Antibody Fv variants against a bacterial PRC-barrel domain-containing protein

A tyrosine in a helix near the C terminus marked the site examined on the target, a bacterial PRC-barrel domain-containing protein.

Target sequence: MLDQKTRESSVIASDRVEGTNVYGANGDKIGSVKRIMIDKTSGQARDVEISVGAFLGMGGELHSLPWQKLRYDTELGGYKLDVTEDQLRKAPTYSDNDRDRQFDREYQNRVYTYYTVTPYW

Starting Fv: VH: QVQLVQSGAEVKKPGASVKVSCKAFGYTFTNHWIHWVRQAPGQGLEWVGWIEPNSGKTNYAQKFQGRVTMTRDTSISTAYMELSRLRSDDTAVYYCARQAPPFGHLDIWGQGTMVTVSS VL: DIQMTQSPSSVSASVGDRVTIACRASESIEYFLNWYQQRPGKAPQLLIYAADDLESGVPSRFSGSGSGTDFTLTINSLQPEDFATYYCQQSYNPPWTFGGGTKLEIK

Structure prediction before any mutation:
Amino acid sequence: MLDQKTRESSVIASDRVEGTNVYGANGDKIGSVKRIMIDKTSGQARDVEISVGAFLGMGGELHSLPWQKLRYDTELGGYKLDVTEDQLRKAPTYSDNDRDRQFDREYQNRVYTYYTVTPYW
Amino acid sequence: QVQLVQSGAEVKKPGASVKVSCKAFGYTFTNHWIHWVRQAPGQGLEWVGWIEPNSGKTNYAQKFQGRVTMTRDTSISTAYMELSRLRSDDTAVYYCARQAPPFGHLDIWGQGTMVTVSS
Amino acid sequence: DIQMTQSPSSVSASVGDRVTIACRASESIEYFLNWYQQRPGKAPQLLIYAADDLESGVPSRFSGSGSGTDFTLTINSLQPEDFATYYCQQSYNPPWTFGGGTKLEIK
Repeated sequence: MLDQKTRESSVIASDRVEGTNVYGANGDKIGSVKRIMIDKTSGQARDVEISVGAFLGMGGELHSLPWQKLRYDTELGGYKLDVTEDQLRKAPTYSDNDRDRQFDREYQNRVYTYYTVTPYW
Repeated sequence: QVQLVQSGAEVKKPGASVKVSCKAFGYTFTNHWIHWVRQAPGQGLEWVGWIEPNSGKTNYAQKFQGRVTMTRDTSISTAYMELSRLRSDDTAVYYCARQAPPFGHLDIWGQGTMVTVSS
Repeated sequence: DIQMTQSPSSVSASVGDRVTIACRASESIEYFLNWYQQRPGKAPQLLIYAADDLESGVPSRFSGSGSGTDFTLTINSLQPEDFATYYCQQSYNPPWTFGGGTKLEIK
């Protein structure tokens, strides 16, 4: 749970985002945040990597998604993503062995199409 | 109800331009991309391009690059497609359609606008 | 550009029949395959997205399957309103491309 001061701030520490649960459209836990991608020039959070299907974050599929698709929900105590787990499993994925995929523009184009988000590049 | 309503039919001469409007109802206009798709008489569907209403960013099929301009007015939830230097083979019904997540499918379509190019 | 090939281009069938329509992509599009129905004189309507996800309000007699390059639309127990043209469409990479259509006619 975020304390009252953190909930009232316009910023959050990145290490408080990592490990936070992600919940799907039906309210079920679908995964957790693994890392945040920061724009080198602007400093903005651009993408987030989540682990899906790994109940305790132990070796599930990795998904990249635009940061603005996550909304913090204080009642759930985590981030909400407006997709079901089944829908997310059909989204473009990569494995722990291929985390550099997150830097691949063809992969990111498909992710941004999937979420209907304007690419920042 | 969620819907897209397009402007009425147009008859144009070769060399002219046409501007078709597409007004959105029942949803937050800036949350969805708008695609334009055309269909010549008796033919299949052909993608023209899309516009992202929040930023105004566009992507056009190569065939239309240089002749098509897509714009929007977010204050009235309306998208526009302008096609210039019209030819007779531009005669078609022009549809606007809304992109939905996930997977970029087109879940809501306008009724279509017939554009006839004849001399 | 990703080419989408539909087969057959037309099919004649009776009310109550099962019909299968195929769609093939020129390269893998994963699950980024959508199906549309177009009745004569009307705008297309979404039936299925993500290869096999039924759009809200679409009857359960419609189903989709496939991934990668080969996809199928199946209509079980045809109804009179199902006689229309069906298009597949990929949303994997621009330009978005459609199959050539399959016209379903009453026998």

All structures and effects on binding were computed, not measured, and each outcome reflects how favorably a predicted interface was assessed. HC and LC denote the antibody's heavy and light chains, each numbered sequentially; unprefixed residues belong to the target. Each variant was compared with its parent, the best design up to that point.

HC Phe103Tyr, in CDR-H3, was predicted to be deleterious. It added a hydroxyl to the ring, but neither the starting Fv nor this variant could be placed reliably on the target, so contacts offered no explanation.

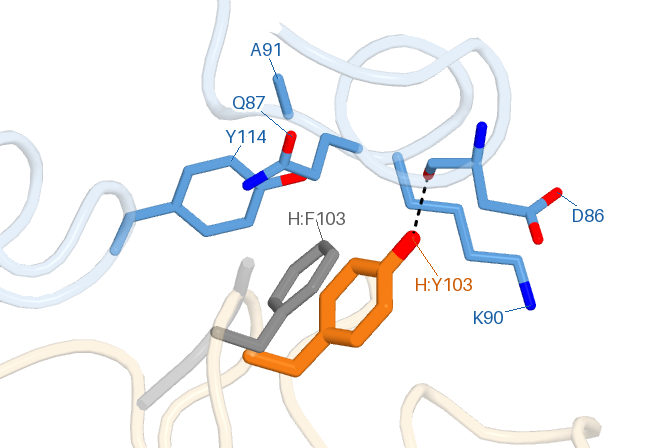
HC Phe103Tyr is shown with the old side chain in gray, the new one in orange, and target residues including Gln87, Lys90 and Tyr114 in blue. Only one of the repeated predictions is pictured each time, with dashes for its possible hydrogen bonds; a bond that most other predictions lack is treated as absent in the text.

LC Tyr31Phe (CDR-L1) combined with LC Ser91Met (CDR-L3) underperformed in silico. Both mutations removed a hydroxyl and increased hydrophobicity. The binding mode remained uncertain, and their effects could not be separated.

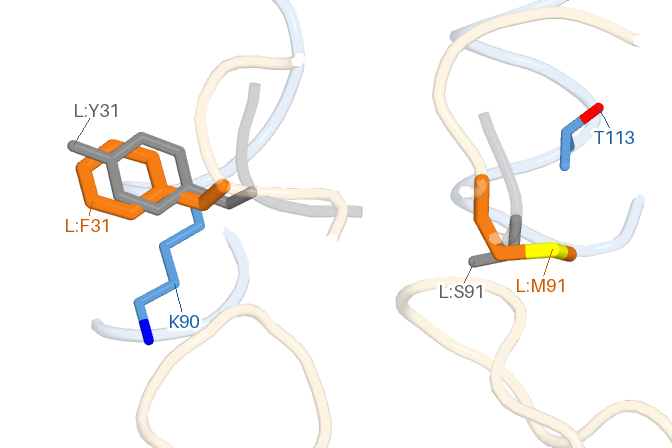
LC Tyr31Phe and LC Ser91Met are shown with target Lys90 and Thr113.

With LC Glu30Arg, a charge reversal in CDR-L1, predicted affinity decreased. No dependable contacts were available to account for this.

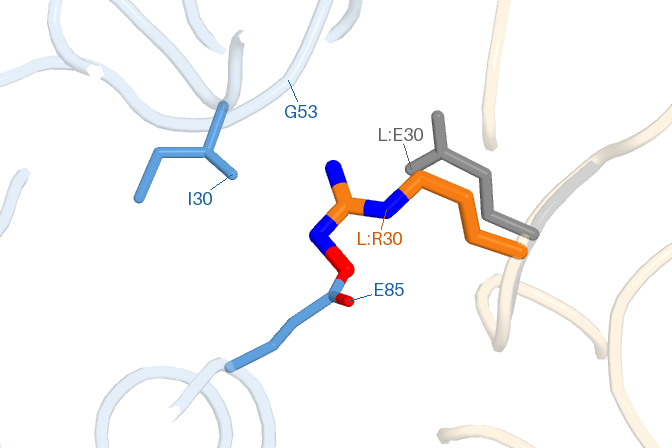
LC Glu30Arg is shown with target Ile30, Gly53 and Glu85, with the parent superimposed on the variant's pose.

HC Gly104Asp was predicted to be deleterious. It put a carboxylate at a flexible CDR-H3 position, but the complex was again too uncertain to interpret. The starting Fv remained the parent.

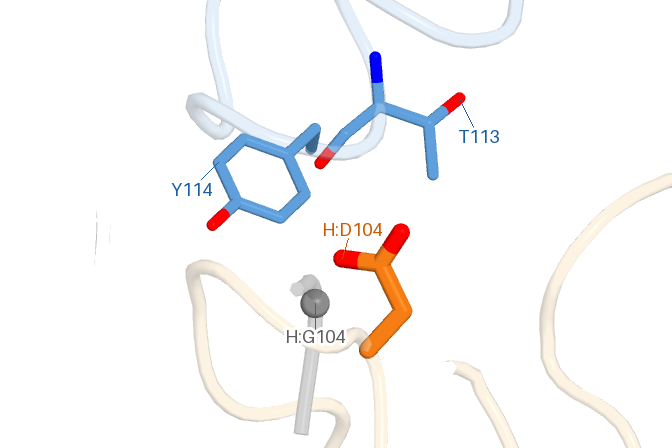
HC Gly104Asp appears beside target Thr113 and Tyr114.

HC Pro102Leu, in CDR-H3, outperformed the parent in silico and was carried forward. The Fv now adopted a defined pose, with the leucine lying against Val83, Gln87 and Tyr114 and making a main-chain hydrogen bond to the Tyr114 backbone. Proline restricts loop geometry and lacks an amide hydrogen, so leucine may have helped both by freeing the backbone and by supplying nonpolar packing.

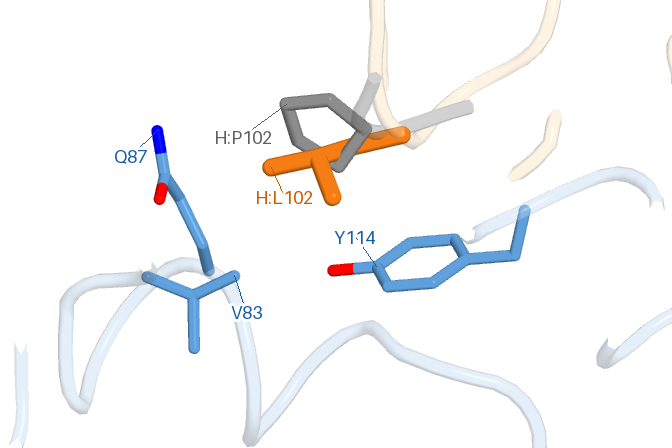
HC Pro102Leu is shown with target Val83, Gln87 and Tyr114.

HC Leu102Trp decreased predicted affinity. The defined pose, with its packing against Val83, Gln87 and Tyr114, gave way to an uncertain one. The indole was probably too bulky for a site that accommodated leucine.

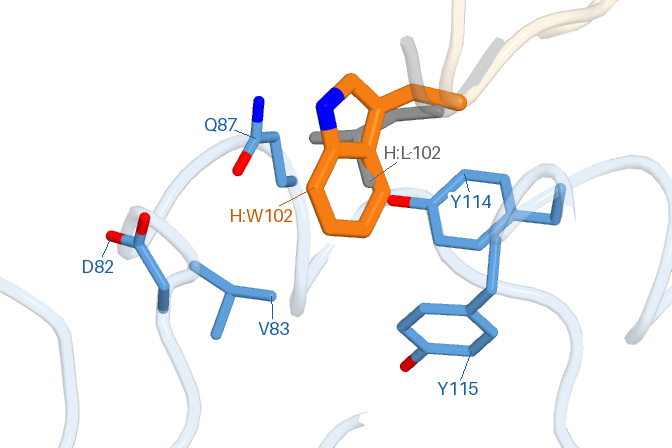
HC Leu102Trp appears with target residues including Val83, Gln87, Tyr114 and Tyr115.

HC Leu102Pro together with LC Asn93Leu (CDR-L3) was predicted to be strongly deleterious. In the parent, HC Leu102 was well packed, whereas LC Asn93 only grazed Glu106 and Arg110; the variant had no reliable placement. The earlier comparison of proline and leucine suggested that the reversion contributed, but the share of the LC mutation was unresolved.

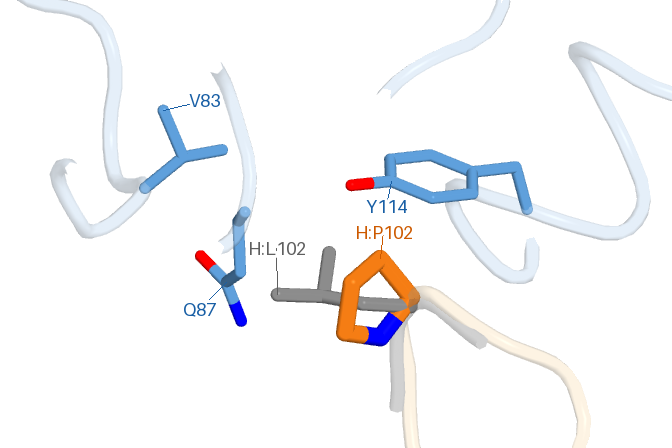
HC Leu102Pro is shown with target Val83, Gln87 and Tyr114.

On introduction of HC Glu52Asn in CDR-H2, predicted affinity decreased sharply. The glutamate had formed a hydrogen bond to Thr118 in the target's C-terminal loop, and after the mutation the pose became uncertain. Asparagine is shorter and uncharged, and presumably could not replace the carboxylate as an acceptor.

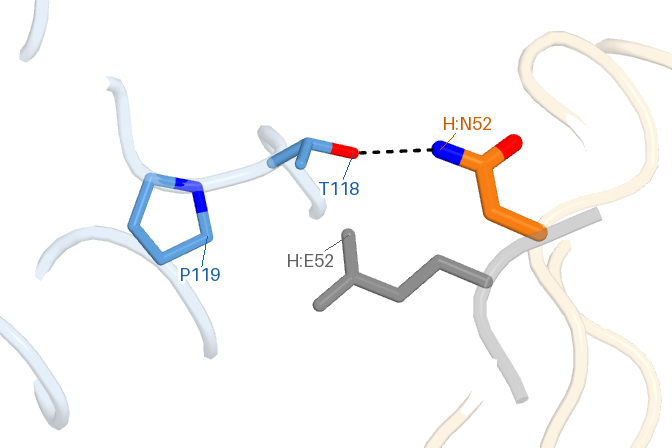
HC Glu52Asn appears beside target Thr118 and Pro119.

HC Phe103Gly was predicted to be beneficial, and this variant became the parent. The phenyl ring had rested against Gln87, Lys90 and Tyr114. Glycine gave up that packing and took over the main-chain hydrogen bond to Tyr114 from HC Leu102. New hydrogen bonds joined HC Gln99 and the HC Ala100 backbone to Thr116, and HC Lys57 to the Trp121 backbone. Removing the ring may have let the loop settle against the end of the helix, consistent with tyrosine having offered no advantage here.

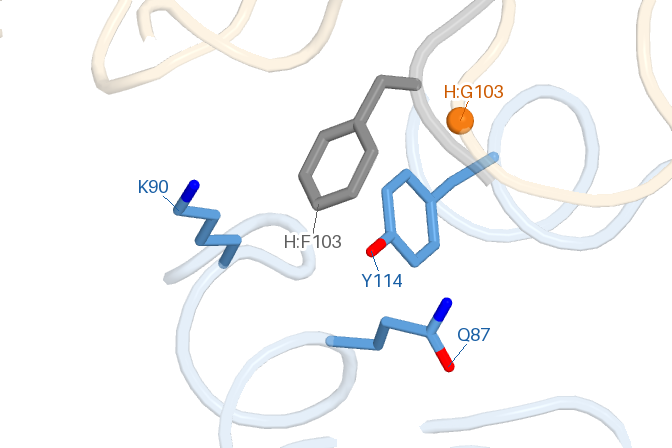
HC Phe103Gly is shown with target Gln87, Lys90 and Tyr114.

HC Gln99Tyr, in CDR-H3, underperformed in silico. Glutamine had made hydrogen bonds to Thr116 and the Thr113 backbone; tyrosine kept the latter and packed against Thr113, but lost the former. The backbones of HC Ala100 and HC Pro101 also lost their bonds to Thr116, while HC Leu102 lost its packing against Gln87 and regained its backbone bond to Tyr114. The large ring appeared to have displaced the loop.

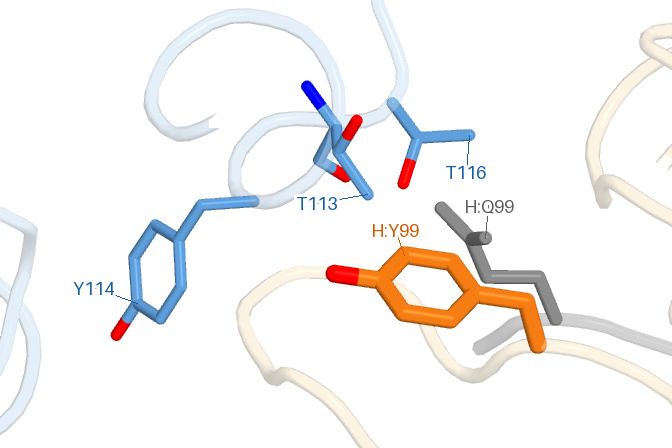
HC Gln99Tyr appears with target Thr113, Tyr114 and Thr116.

HC Gln99His was predicted to be neutral, and glutamine was retained. Histidine preserved the hydrogen bonds to Thr116 and the Thr113 backbone and added packing against Thr116. The position thus seemed to tolerate a compact polar ring that maintained this bonding.

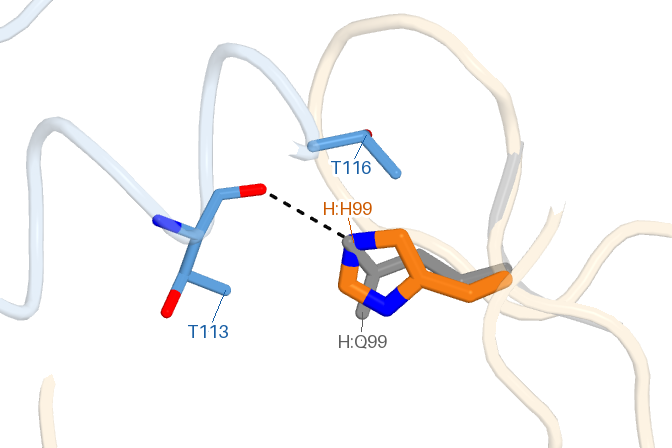
HC Gln99His is shown with target Thr113 and Thr116.

Pairing HC Ser55Thr (CDR-H2) with HC Ala100Leu (CDR-H3) caused a large decrease in predicted affinity. Threonine packed against Thr118, which serine had only brushed. However, the backbone hydrogen bonds from HC positions 100 and 101 to Thr116 disappeared, leaving the new leucine in marginal contact with it, while the HC Leu102 backbone bond to Tyr114 returned. Disruption around Thr116 was a plausible cause, although neither mutation was tested alone.

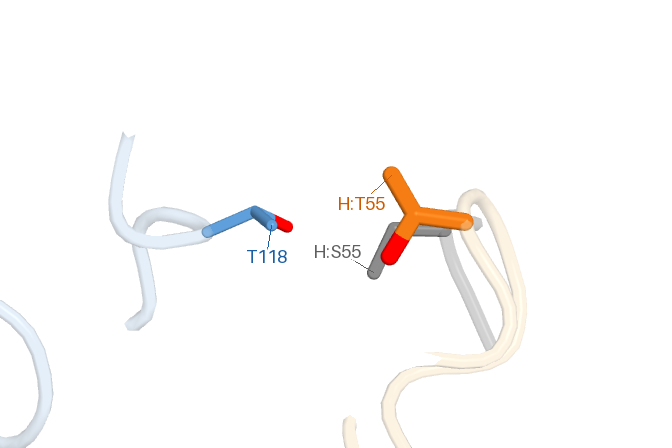
HC Ser55Thr appears beside target Thr118.

HC Trp33Pro, in CDR-H1, left predicted affinity essentially unchanged and was not carried forward. Tryptophan had lain against Thr113, Thr116 and Pro119, whereas proline scarcely reached Thr116. The contacts did not explain why this loss of packing was tolerated.

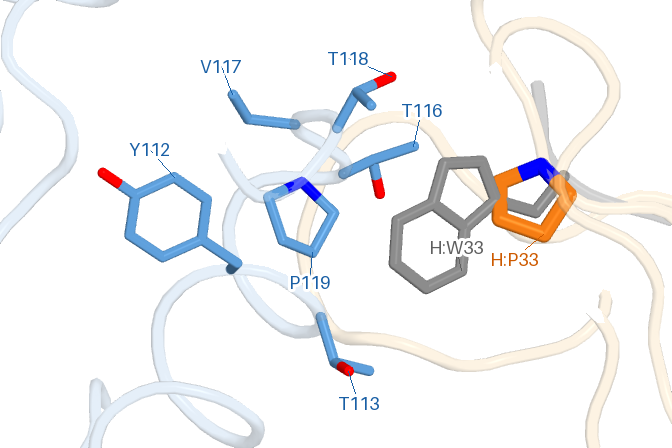
HC Trp33Pro is shown with target residues including Tyr112, Thr113, Thr116 and Pro119.

HC Gly104Ala combined with LC Glu30Arg outperformed the parent in silico, and both mutations were kept. Alanine, like glycine, made only slight contact with Thr113 and Tyr114. The glutamate had skirted Ala91, Pro92 and Thr93, whereas arginine formed hydrogen bonds to the backbone of Arg89 and Ala91, as suits a long donor side chain near exposed carbonyls. Elsewhere, LC Phe32 gained packing against Arg110, and new hydrogen bonds linked the LC Tyr92 backbone to Arg110 and LC Asn93 to Glu106. Neither mutation was isolated in this parent, and LC Glu30Arg alone had underperformed in the starting Fv, so any benefit from it probably depended on the altered CDR-H3.

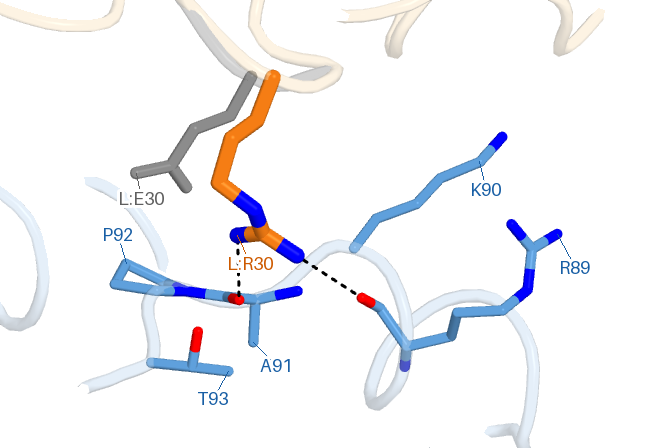
LC Glu30Arg is shown with target Arg89, Lys90, Ala91, Pro92 and Thr93.

The best design overall carried HC Pro102Leu, HC Phe103Gly, HC Gly104Ala and LC Glu30Arg. It far outperformed the starting Fv in silico, and its interface was predicted with moderate confidence.

Final Fv: VH: QVQLVQSGAEVKKPGASVKVSCKAFGYTFTNHWIHWVRQAPGQGLEWVGWIEPNSGKTNYAQKFQGRVTMTRDTSISTAYMELSRLRSDDTAVYYCARQAPLGAHLDIWGQGTMVTVSS VL: DIQMTQSPSSVSASVGDRVTIACRASESIRYFLNWYQQRPGKAPQLLIYAADDLESGVPSRFSGSGSGTDFTLTINSLQPEDFATYYCQQSYNPPWTFGGGTKLEIK

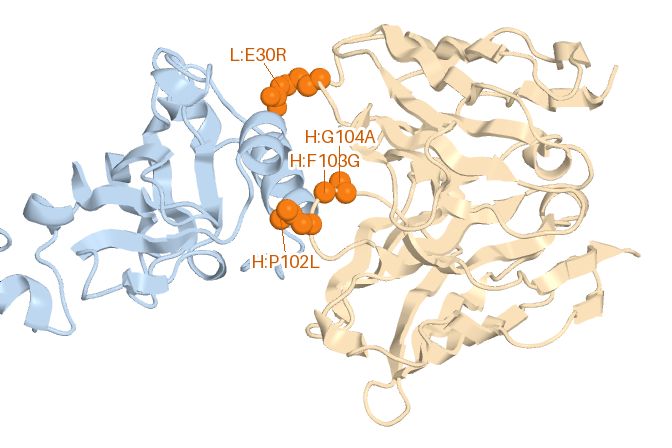
The final complex is shown with the target in pale blue, the Fv in pale orange, and side chains that differ from the start as orange spheres.

Taken together, the predictions favored a CDR-H3 whose backbone could form hydrogen bonds with Tyr114 and Thr116. This went with glutamine or histidine at HC 99, a medium-sized aliphatic side chain at HC 102 against Val83, Gln87, Tyr114 and Tyr115, glycine at HC 103, and probably small residues at HC 100 and HC 104. Glutamate was strongly preferred to asparagine at HC 52, opposite Thr118, whereas the HC Trp33 ring appeared dispensable.

In the final model, LC Arg30 bonded to the target backbone, LC Asp52 and LC Asp53 formed salt bridges with Lys90, and LC Phe32, LC Tyr92 and LC Asn93 engaged Arg110, although the individual value of these contacts was not established. The predictions argued against proline at HC 102, large aromatic rings at HC 99, HC 102 or HC 103, aspartate at HC 104, and changes that broke the loop's hydrogen bonds to Thr116.